Our starting design is an antibody Fv aimed at a bacterial ArsR regulatory protein.

Here is the target: MFKVLANDTRLRLLHAVVRAGEICVTDLADSLGMKPQAVSNQLQRLADLGILACRRDGKSIFYRLIDLCVMSLLDQALCLTEEASTTIRSAKTCEG

And here is the starting design: VH: EVQLVESGGGLVQPDGSLRLSCAVSGYTFSIFTIMNWIRQTPGKGLEWVASVYYNGYTDYNPSVKGRITISRDGSKNTFYLQMNSLRAEDTAVYYCAKESYSRPFSLDVVWGQGTLVTVSS VL: DIQLTQSPSSLSASVGDRVTITCRASKSISPSGSRTFNWYQQKPGRAPKLLIYAASRLQSGVPSRFSGSGSGTDFTLTISSLQPEDFATYYCQQYWGLSWTFGQGTKVEIK

In silico complex, binder last:
């Protein structure tokens, strides 16, 4: 999970999916100025990690966050990592 | 509440440099938070300048590429816009804006009050 | 990149009027991309304020007289009954992909 957060391209793709709510590979590639294959590979990695869900609609595969709870889960995982290396103030943000 | 306060604007000569700051209070950083700088020329519209993501990754408007750098000081919740080789067309009010998402899926965008940069000889 | 063109550039209206502002995208924005389409209000000397996001969703604290609609290339902001506090400049905006793009603005003035 934390390796996802370290990859610039993957994080950009994740944010673009969140901004759009749901998006197909072709539209996402166009929106980011990337090759569709590169986008597809990264989206598949996010789906394999259980972060994104996909559905097929005709010729297109659409991706979205698998659940709204994924946003909170990722934030809490990040907060726990920060708590291990930061002050008690950071721990308050994780108690939710 | 979340509050953003820009500072560092002022008068600068062409080819000069200036560093803008955006102090952010009242929020917890999230991987879905994006900090943006947007500028507005007097009497004209709005133009996006740059973004910085949670992990420090950055995106820039091509019009400012190579002259402007966005960065973050995570320990102080402060975001910076370093502007070099300034030109007359960089004269604008500069805003920082916090882009974030909440449950249920909804957008929130919080803006600062803006800081004026004037590039003039 | 997608360019946004607003219409009209300015208008004069009276309190109680219905006001409609349109925004046209230079490329068709897919249904997914419509979620990245927003409207802002800006008063003189102040920062823009988000009114509508995802083309049609009302931001918290925004009066229900504001509404948004549209998809593809054509998007509309409507104020059903103009109030004194609504005299401002309105901007459409999208953040499809990497960047934010704004329309040129529509100034709504008192008649």
């Amino acid at each position: 999970m934390f390796k996802v957060l370290a990859n610039d391209t993957r994080l950009r793709l994740l944010h673009a999916v969140v901004r759009a709510g749901e998006i197909c590979v072709t539209d996402l590639a166009d929106s980011l100025g990337m090759k569709p294959q590169a986008v597809s590979n990264q989206l598949q990695r996010l789906a394999d990690l259980g972060i994104l869900a996909c559905r097929r609609d005709g010729k297109s595969i659409f991706y979205r966050l698998i659940d709204l709870c994924v946003m909170s889960l990722l934030d809490q995982a990040l907060c726990l990592t920060e708590e291990a290396s930061t002050t008690i103030r950071s721990a308050k943000t994780c108690e939710g | 509440e979340v509050q953003l306060v820009e500072s560092g604007g002022g008068l600068v000569q062409p080819d000069g440099s200036l560093r803008l700051s955006c102090a952010v209070s009242g929020y917890t950083f999230s991987i879905f938070t994006i900090m943006n700088w947007i500028r507005q020329t007097p009497g004209k519209g709005l133009e996006w300048v740059a973004s910085v993501y949670y992990n420090g990754y950055t995106d820039y408007n091509p019009s400012v590429k190579g002259r402007i750098t966005i960065s973050r000081d995570g320990s102080k919740n402060t975001f910076y816009l370093q502007m070099n080789s300034l030109r007359a067309e960089d004269t604008a009010v500069y805003y920082c804006a916090k882009e974030s998402y909440s449950r249920p899926f909804s957008l929130d965008v919080v803006w600062g009050q803006g800081t004026l940069v004037t590039v003039s000889s | 990149d997608i360019q946004l063109t607003q219409s009209p550039s300015s208008l004069s209206a009276s309190v109680g009027d219905r006001v409609t502002i349109t925004c046209r995208a230079s490329k068709s924005i897919s249904p997914s991309g419509s979620r990245t389409f927003n409207w802002y209000q800006q008063k003189p000397g102040r920062a823009p304020k988000l009114l509508i996001y995802a083309a049609s969703r009302l931001q918290s604290g925004v009066p229900s007289r504001f509404s948004g609609s549209g998809s593809g290339t054509d998007f509309t902001l409507t104020i059903s009954s103009l109030q004194p506090e609504d005299f401002a400049t309105y901007y459409c905006q999208q953040y499809w992909g990497l960047s934010w793009t704004f329309g040129q603005g529509t100034k709504v003035e008192i008649k």

Every structure and binding outcome here comes from computation, and none from measurement. Numbering runs sequentially along each chain, and residues without a heavy-chain or light-chain label belong to the target.

The antibody sits across a largely helical surface. Heavy-chain Ile31 and Phe32 cover a hydrophobic patch that includes the target's Leu5, Leu14 and Leu74, while heavy-chain Glu99 forms a salt bridge with Arg19. The light chain also meets Arg19 and reaches across to Ile23, Asp27 and Ser31.

## Light-chain Arg35

We begin with lysine in place of light-chain Arg35, which rests against Ala20. This mutant is predicted to bind about as strongly as the starting design. The lysine finds no steady partner, which suggests that the Ala20 contact contributes little. Only predicted improvements are carried forward, so the parent sequence, our best design so far, stays unchanged.

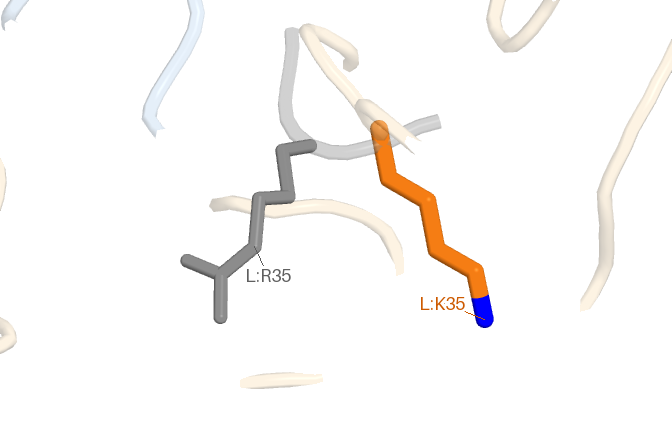
Lysine (orange) in place of light-chain Arg35 (gray), with no target residue, blue in these close-ups, near enough to draw. The close-ups each come from a single predicted structure, whose polar contacts are dashed; the text counts only contacts that most of the models share.

## Heavy-chain Tyr101 and light-chain Thr36

Now take tryptophan in place of heavy-chain Tyr101, which touches Val18 and Arg19, with tyrosine in place of light-chain Thr36, another neighbor of Arg19. The mutant is expected to bind on par with the parent sequence. Tryptophan keeps both contacts, and the new tyrosine lies against Ala16, Arg19 and Ala20, hydrogen bonding to the Ala16 backbone. The extra contacts bring no evident net benefit.

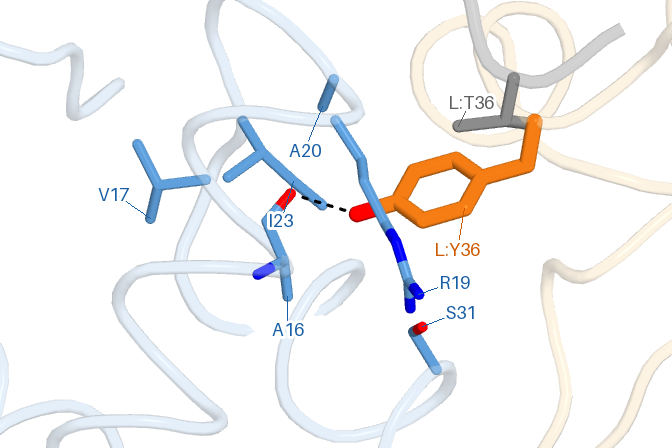
Tyrosine in place of light-chain Thr36, with the target's Ala16, Arg19 and Ala20.

## Heavy-chain Asn55 and light-chain Ser32

Here we have threonine in place of heavy-chain Asn55, which hydrogen bonds to Asp8 and the Leu5 backbone. With it comes asparagine in place of light-chain Ser32, which touches Ile23 and bonds to the Glu22 backbone. The interface is predicted to bind much as before. Threonine now leans on Leu11 and asparagine on Glu22, perhaps offsetting the lost hydrogen bonds.

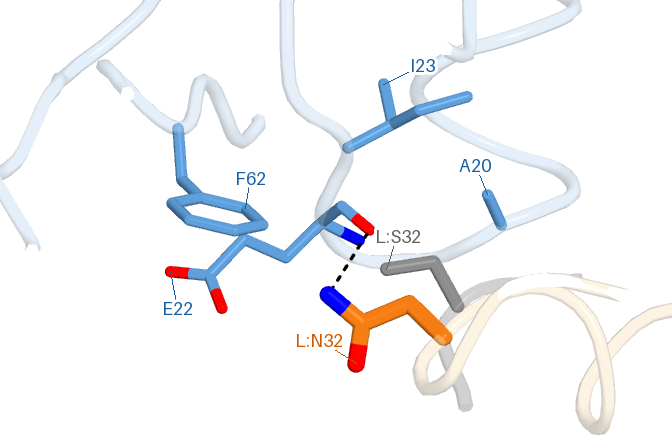
Asparagine in place of light-chain Ser32, with the target's Glu22 and Ile23.

## Heavy-chain Ile34 and Phe105

Consider serine in place of heavy-chain Ile34, which touches His15, and glycine in place of heavy-chain Phe105, which contacts Val18, Leu65 and Leu68. With both built in, the target is expected to find this antibody a tighter partner.

Serine only grazes His15 and Arg19, but the glycine backbone hydrogen bonds to that of Val18. Heavy-chain Pro104 settles onto Leu65 and Met71, and heavy-chain Glu99 bonds to His15, though heavy-chain Asp59 loses its salt bridge to Arg12. Removing bulk may let CDR-H3 sit closer, but we cannot credit either substitution alone. Both enter the parent sequence.

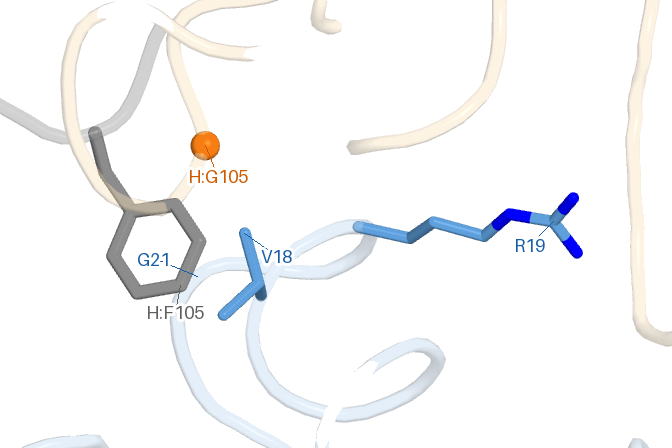
Glycine in place of heavy-chain Phe105, with the target's Val18, Arg19 and Gly21.

## Heavy-chain Tyr101

What about leucine in place of heavy-chain Tyr101, still lying against Val18 and Arg19? This mutant is predicted to bind about as strongly as the parent sequence. Leucine touches the same residues, so an aromatic ring seems unnecessary here.

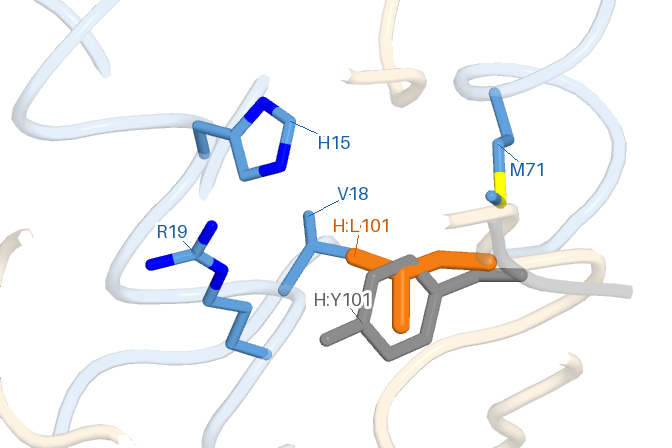
Leucine in place of heavy-chain Tyr101, with the target's Val18 and Arg19.

## Heavy-chain Arg103 and light-chain Thr36

Next come phenylalanine in place of heavy-chain Arg103, which touches Leu68, and aspartate in place of light-chain Thr36, which touches Arg19. Binding is expected to roughly match that of the parent sequence. Phenylalanine stays on Leu68, and aspartate meets Arg19 backbone to backbone, with no salt bridge. Heavy-chain Gly105 loses its Val18 bond while light-chain Lys27 pairs with Asp30, so gains and losses may cancel.

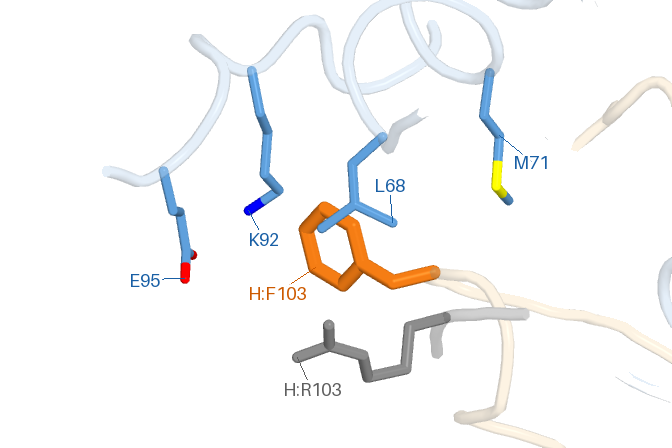
Phenylalanine in place of heavy-chain Arg103, with the target's Leu68 and Met71.

## Heavy-chain Ser30

This mutant has glycine in place of heavy-chain Ser30, a hydrogen-bond partner of Asp75. The modelled interface binds about equally well. Glycine merely brushes Asp75 and Leu78, suggesting that the serine's bond is dispensable.

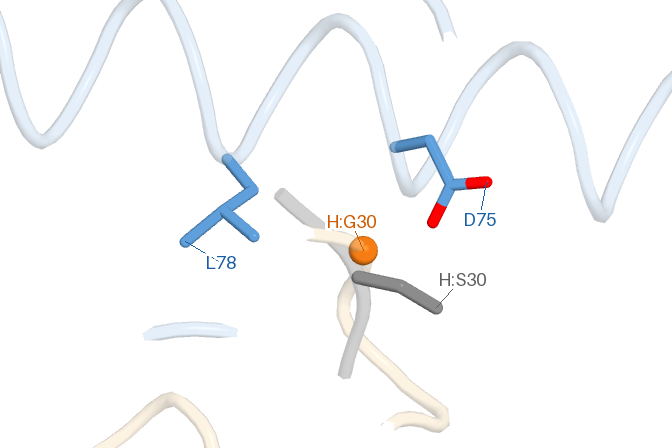
Glycine in place of heavy-chain Ser30, with the target's Asp75 and Leu78.

## Light-chain Ser32

Now consider arginine in place of light-chain Ser32, which currently sits against Ile23 and Asp27 and hydrogen bonds to the latter. The target is predicted to find this mutant a looser partner. Arginine trades those contacts for a salt bridge with Asp57 and contact with Phe62, but comes near the target's Arg55. Asparagine was tolerated in an earlier pair, so length or charge repulsion may be responsible. We keep the serine.

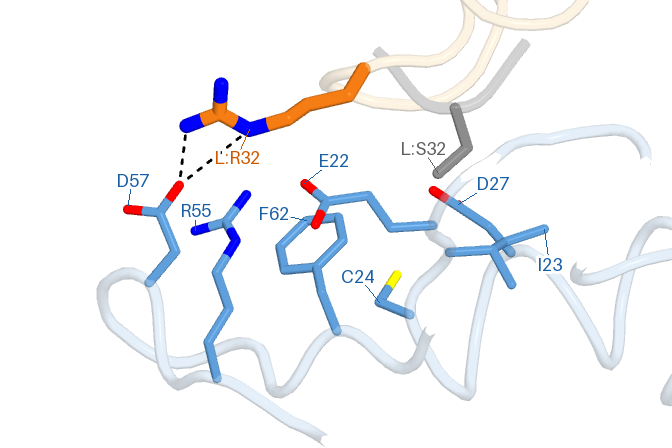
Arginine in place of light-chain Ser32, with the target's Asp27, Arg55, Asp57 and Phe62.

## Light-chain Gly97

Take leucine in place of light-chain Gly97, whose backbone hydrogen bonds to Arg19. Predicted recognition of the target is essentially unchanged. Leucine contacts the target's Ser31 and Leu32, and the backbone bond moves to Ser31, apparently an even exchange.

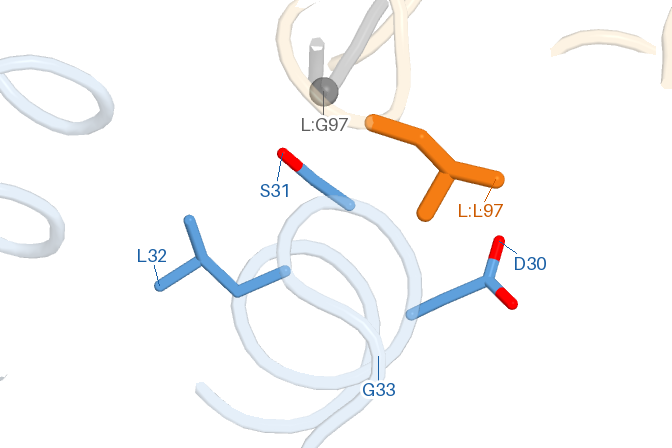
Leucine in place of light-chain Gly97, with the target's Ser31 and Leu32.

## Heavy-chain Tyr101 revisited

We return to tryptophan in place of heavy-chain Tyr101, beside Val18 and Arg19, this time alone. The mutant is predicted to bind less strongly than the parent sequence.

Tryptophan keeps both partners, while heavy-chain Gly105 loses its Val18 bond. That bond has disappeared before without a net penalty, so the contacts do not fully explain this. Since leucine is tolerated, the larger ring may crowd the remodelled loop; its earlier, neutral appearance involved a different parent sequence and a second substitution. Tyrosine stays.

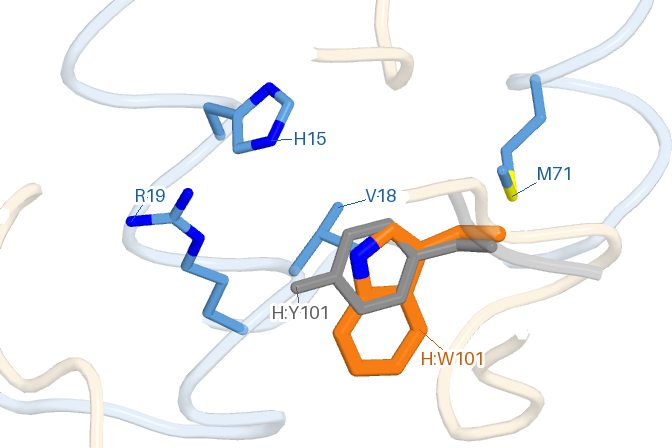
Tryptophan in place of heavy-chain Tyr101, with the target's His15, Val18 and Arg19.

## Light-chain Arg35 and Gly97

Here is phenylalanine in place of light-chain Arg35, which now touches Ala20, pairs with Glu22 and lies near Arg55. Alongside it is tryptophan in place of light-chain Gly97, the backbone partner of Arg19. This mutant is expected to show binding level with the parent sequence. Phenylalanine covers Arg19, Ala20 and Ile23, and tryptophan hydrogen bonds to Asp30. Light-chain Ser32 and Thr36 lose packing, however, which may balance those gains.

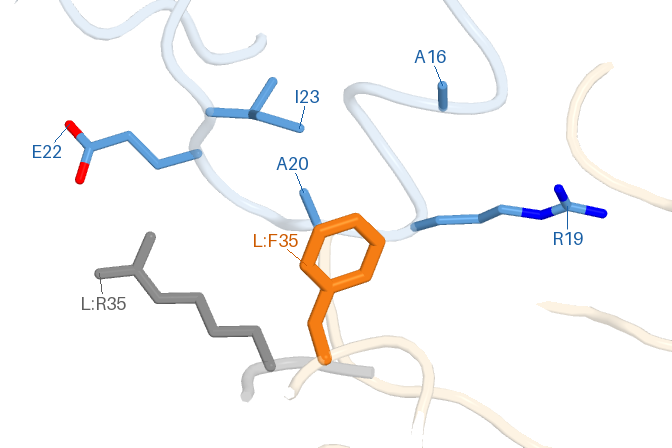
Phenylalanine in place of light-chain Arg35, with the target's Arg19, Ala20 and Ile23.

## Heavy-chain Tyr57 and Pro104

Next we have phenylalanine in place of heavy-chain Tyr57, which rests on Arg12, and glycine in place of heavy-chain Pro104, which rests on Leu65 and Met71. The interface is computed to bind no differently. Phenylalanine spans Asp8, Leu11 and Arg12, and heavy-chain Asp59 regains its salt bridge, while glycine scarcely reaches Leu68. One loop may recover what the other gives up.

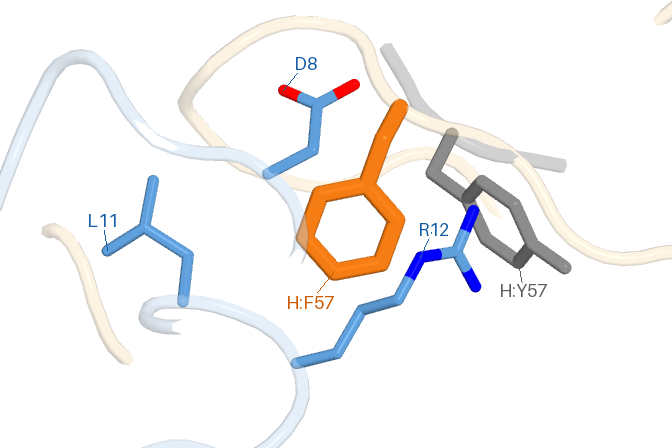
Phenylalanine in place of heavy-chain Tyr57, with the target's Asp8, Leu11 and Arg12.

## Light-chain Gly33

Consider leucine in place of light-chain Gly33, which has no lasting contact with the target. With this substitution, the target is expected to find the antibody a far tighter partner.

Leucine lies across the target's Ile23, Asp27 and Ser31. Light-chain Ser32 lets go of Asp27, while light-chain Leu98 picks up Leu32 and heavy-chain Tyr57 hydrogen bonds to Arg12. The likely explanation is that leucine buries surface glycine could not reach, and it may also stiffen the loop. It joins the parent sequence.

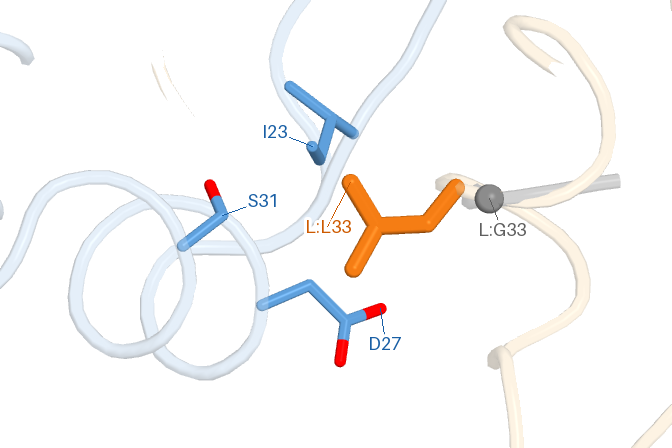
Leucine in place of light-chain Gly33, with the target's Ile23, Asp27 and Ser31.

## Heavy-chain Ile31 and light-chain Leu98

Now take phenylalanine in place of heavy-chain Ile31, which contacts Leu5, Leu74 and Leu78 and bonds through its backbone to Asp75. Add isoleucine in place of light-chain Leu98, which touches Arg12 and Leu32 and bonds to Arg19. Predicted recognition stays about the same. The ring exchanges Leu78 for Leu11 and Leu14, while the new isoleucine nearly loses touch with the target, so opposing effects are possible.

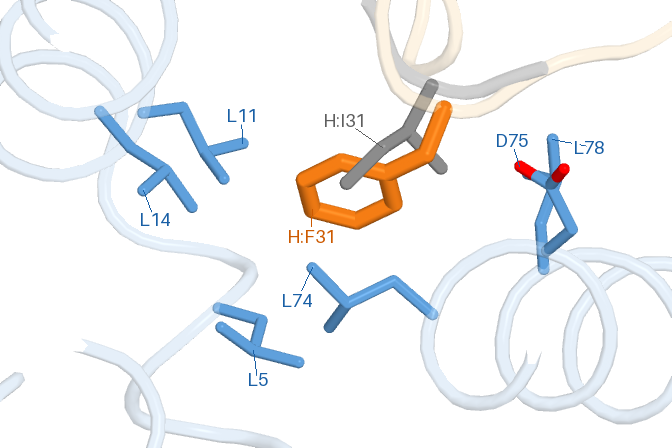
Phenylalanine in place of heavy-chain Ile31, with the target's Leu5, Leu11, Leu14 and Leu74.

## Heavy-chain Ile31 and Arg103

In that same leucine-rich patch we have tyrosine in place of heavy-chain Ile31, together with glycine in place of heavy-chain Arg103, the neighbor of Leu68. This mutant is predicted to bind about as strongly as the parent sequence. Tyrosine keeps isoleucine's contacts and adds Leu11 and Leu14, while glycine only skims the target. The patch seems to have room for a ring, though neither pair shows a net advantage.

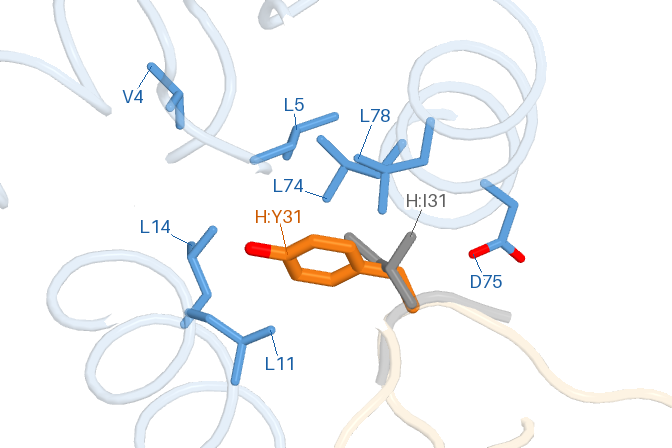
Tyrosine in place of heavy-chain Ile31, with the target's Leu5, Leu11, Leu14, Leu74 and Leu78.

## Heavy-chain Phe29 and Glu99

Here we combine isoleucine in place of heavy-chain Phe29, which lies on Leu78 and Cys79, with lysine in place of heavy-chain Glu99, which hydrogen bonds to His15 and pairs with Arg19. The mutant is expected to show far weaker binding than the parent sequence. No reliable bound arrangement emerges, so we cannot describe new contacts. A positive charge facing Arg19 is a plausible cause, but losing the aromatic ring may also matter. Neither substitution is kept.

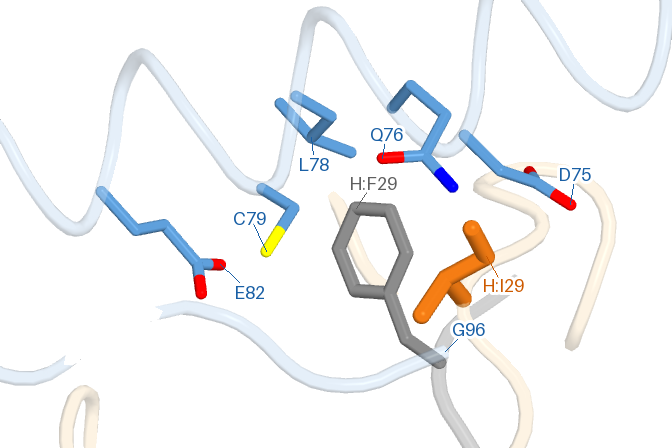
Isoleucine in place of heavy-chain Phe29, overlaid on the parent sequence's pose, with the target's Leu78 and Cys79.

## What this target asks for

The best design carries serine in place of heavy-chain Ile34, glycine in place of heavy-chain Phe105 and leucine in place of light-chain Gly33. It is predicted to bind far better than the starting design, with a confidently modelled interface.

Here is its sequence: VH: EVQLVESGGGLVQPDGSLRLSCAVSGYTFSIFTSMNWIRQTPGKGLEWVASVYYNGYTDYNPSVKGRITISRDGSKNTFYLQMNSLRAEDTAVYYCAKESYSRPGSLDVVWGQGTLVTVSS VL: DIQLTQSPSSLSASVGDRVTITCRASKSISPSLSRTFNWYQQKPGRAPKLLIYAASRLQSGVPSRFSGSGSGTDFTLTISSLQPEDFATYYCQQYWGLSWTFGQGTKVEIK

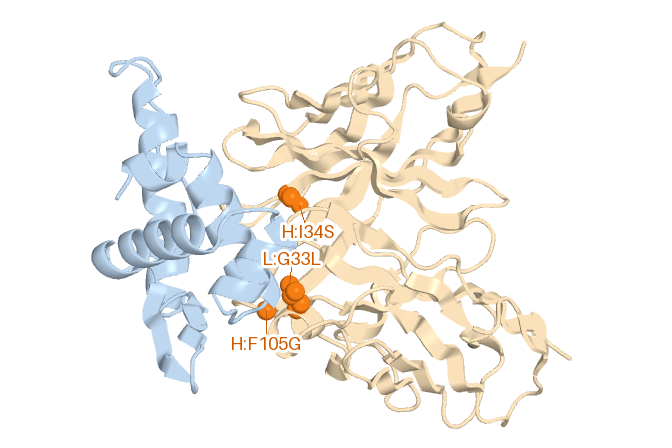
The whole final complex, with the target in pale blue, the binder in pale orange and the changed side chains as orange spheres.

The predictions favor an interface with hydrophobic flanks and a polar center. On one side, heavy-chain Phe29, Ile31 and Phe32 cover the target's leucine-rich surface. In the middle, acidic heavy-chain Glu99 engages His15 and Arg19, with small residues favored as a pair at heavy-chain positions 34 and 105, and tyrosine or leucine at heavy-chain 101. On the other side, leucine at light-chain 33 covers Ile23, Asp27 and Ser31, the clearest gain from a single substitution.

They argue against arginine at light-chain 32, tryptophan at heavy-chain 101 in the remodelled loop, and the combination of lysine at heavy-chain 99 with isoleucine at heavy-chain 29. Extra contacts alone often change little. What the predictions favor is covering the patch around Ile23, leaving room for CDR-H3 to approach Val18, and keeping a negative charge opposite Arg19.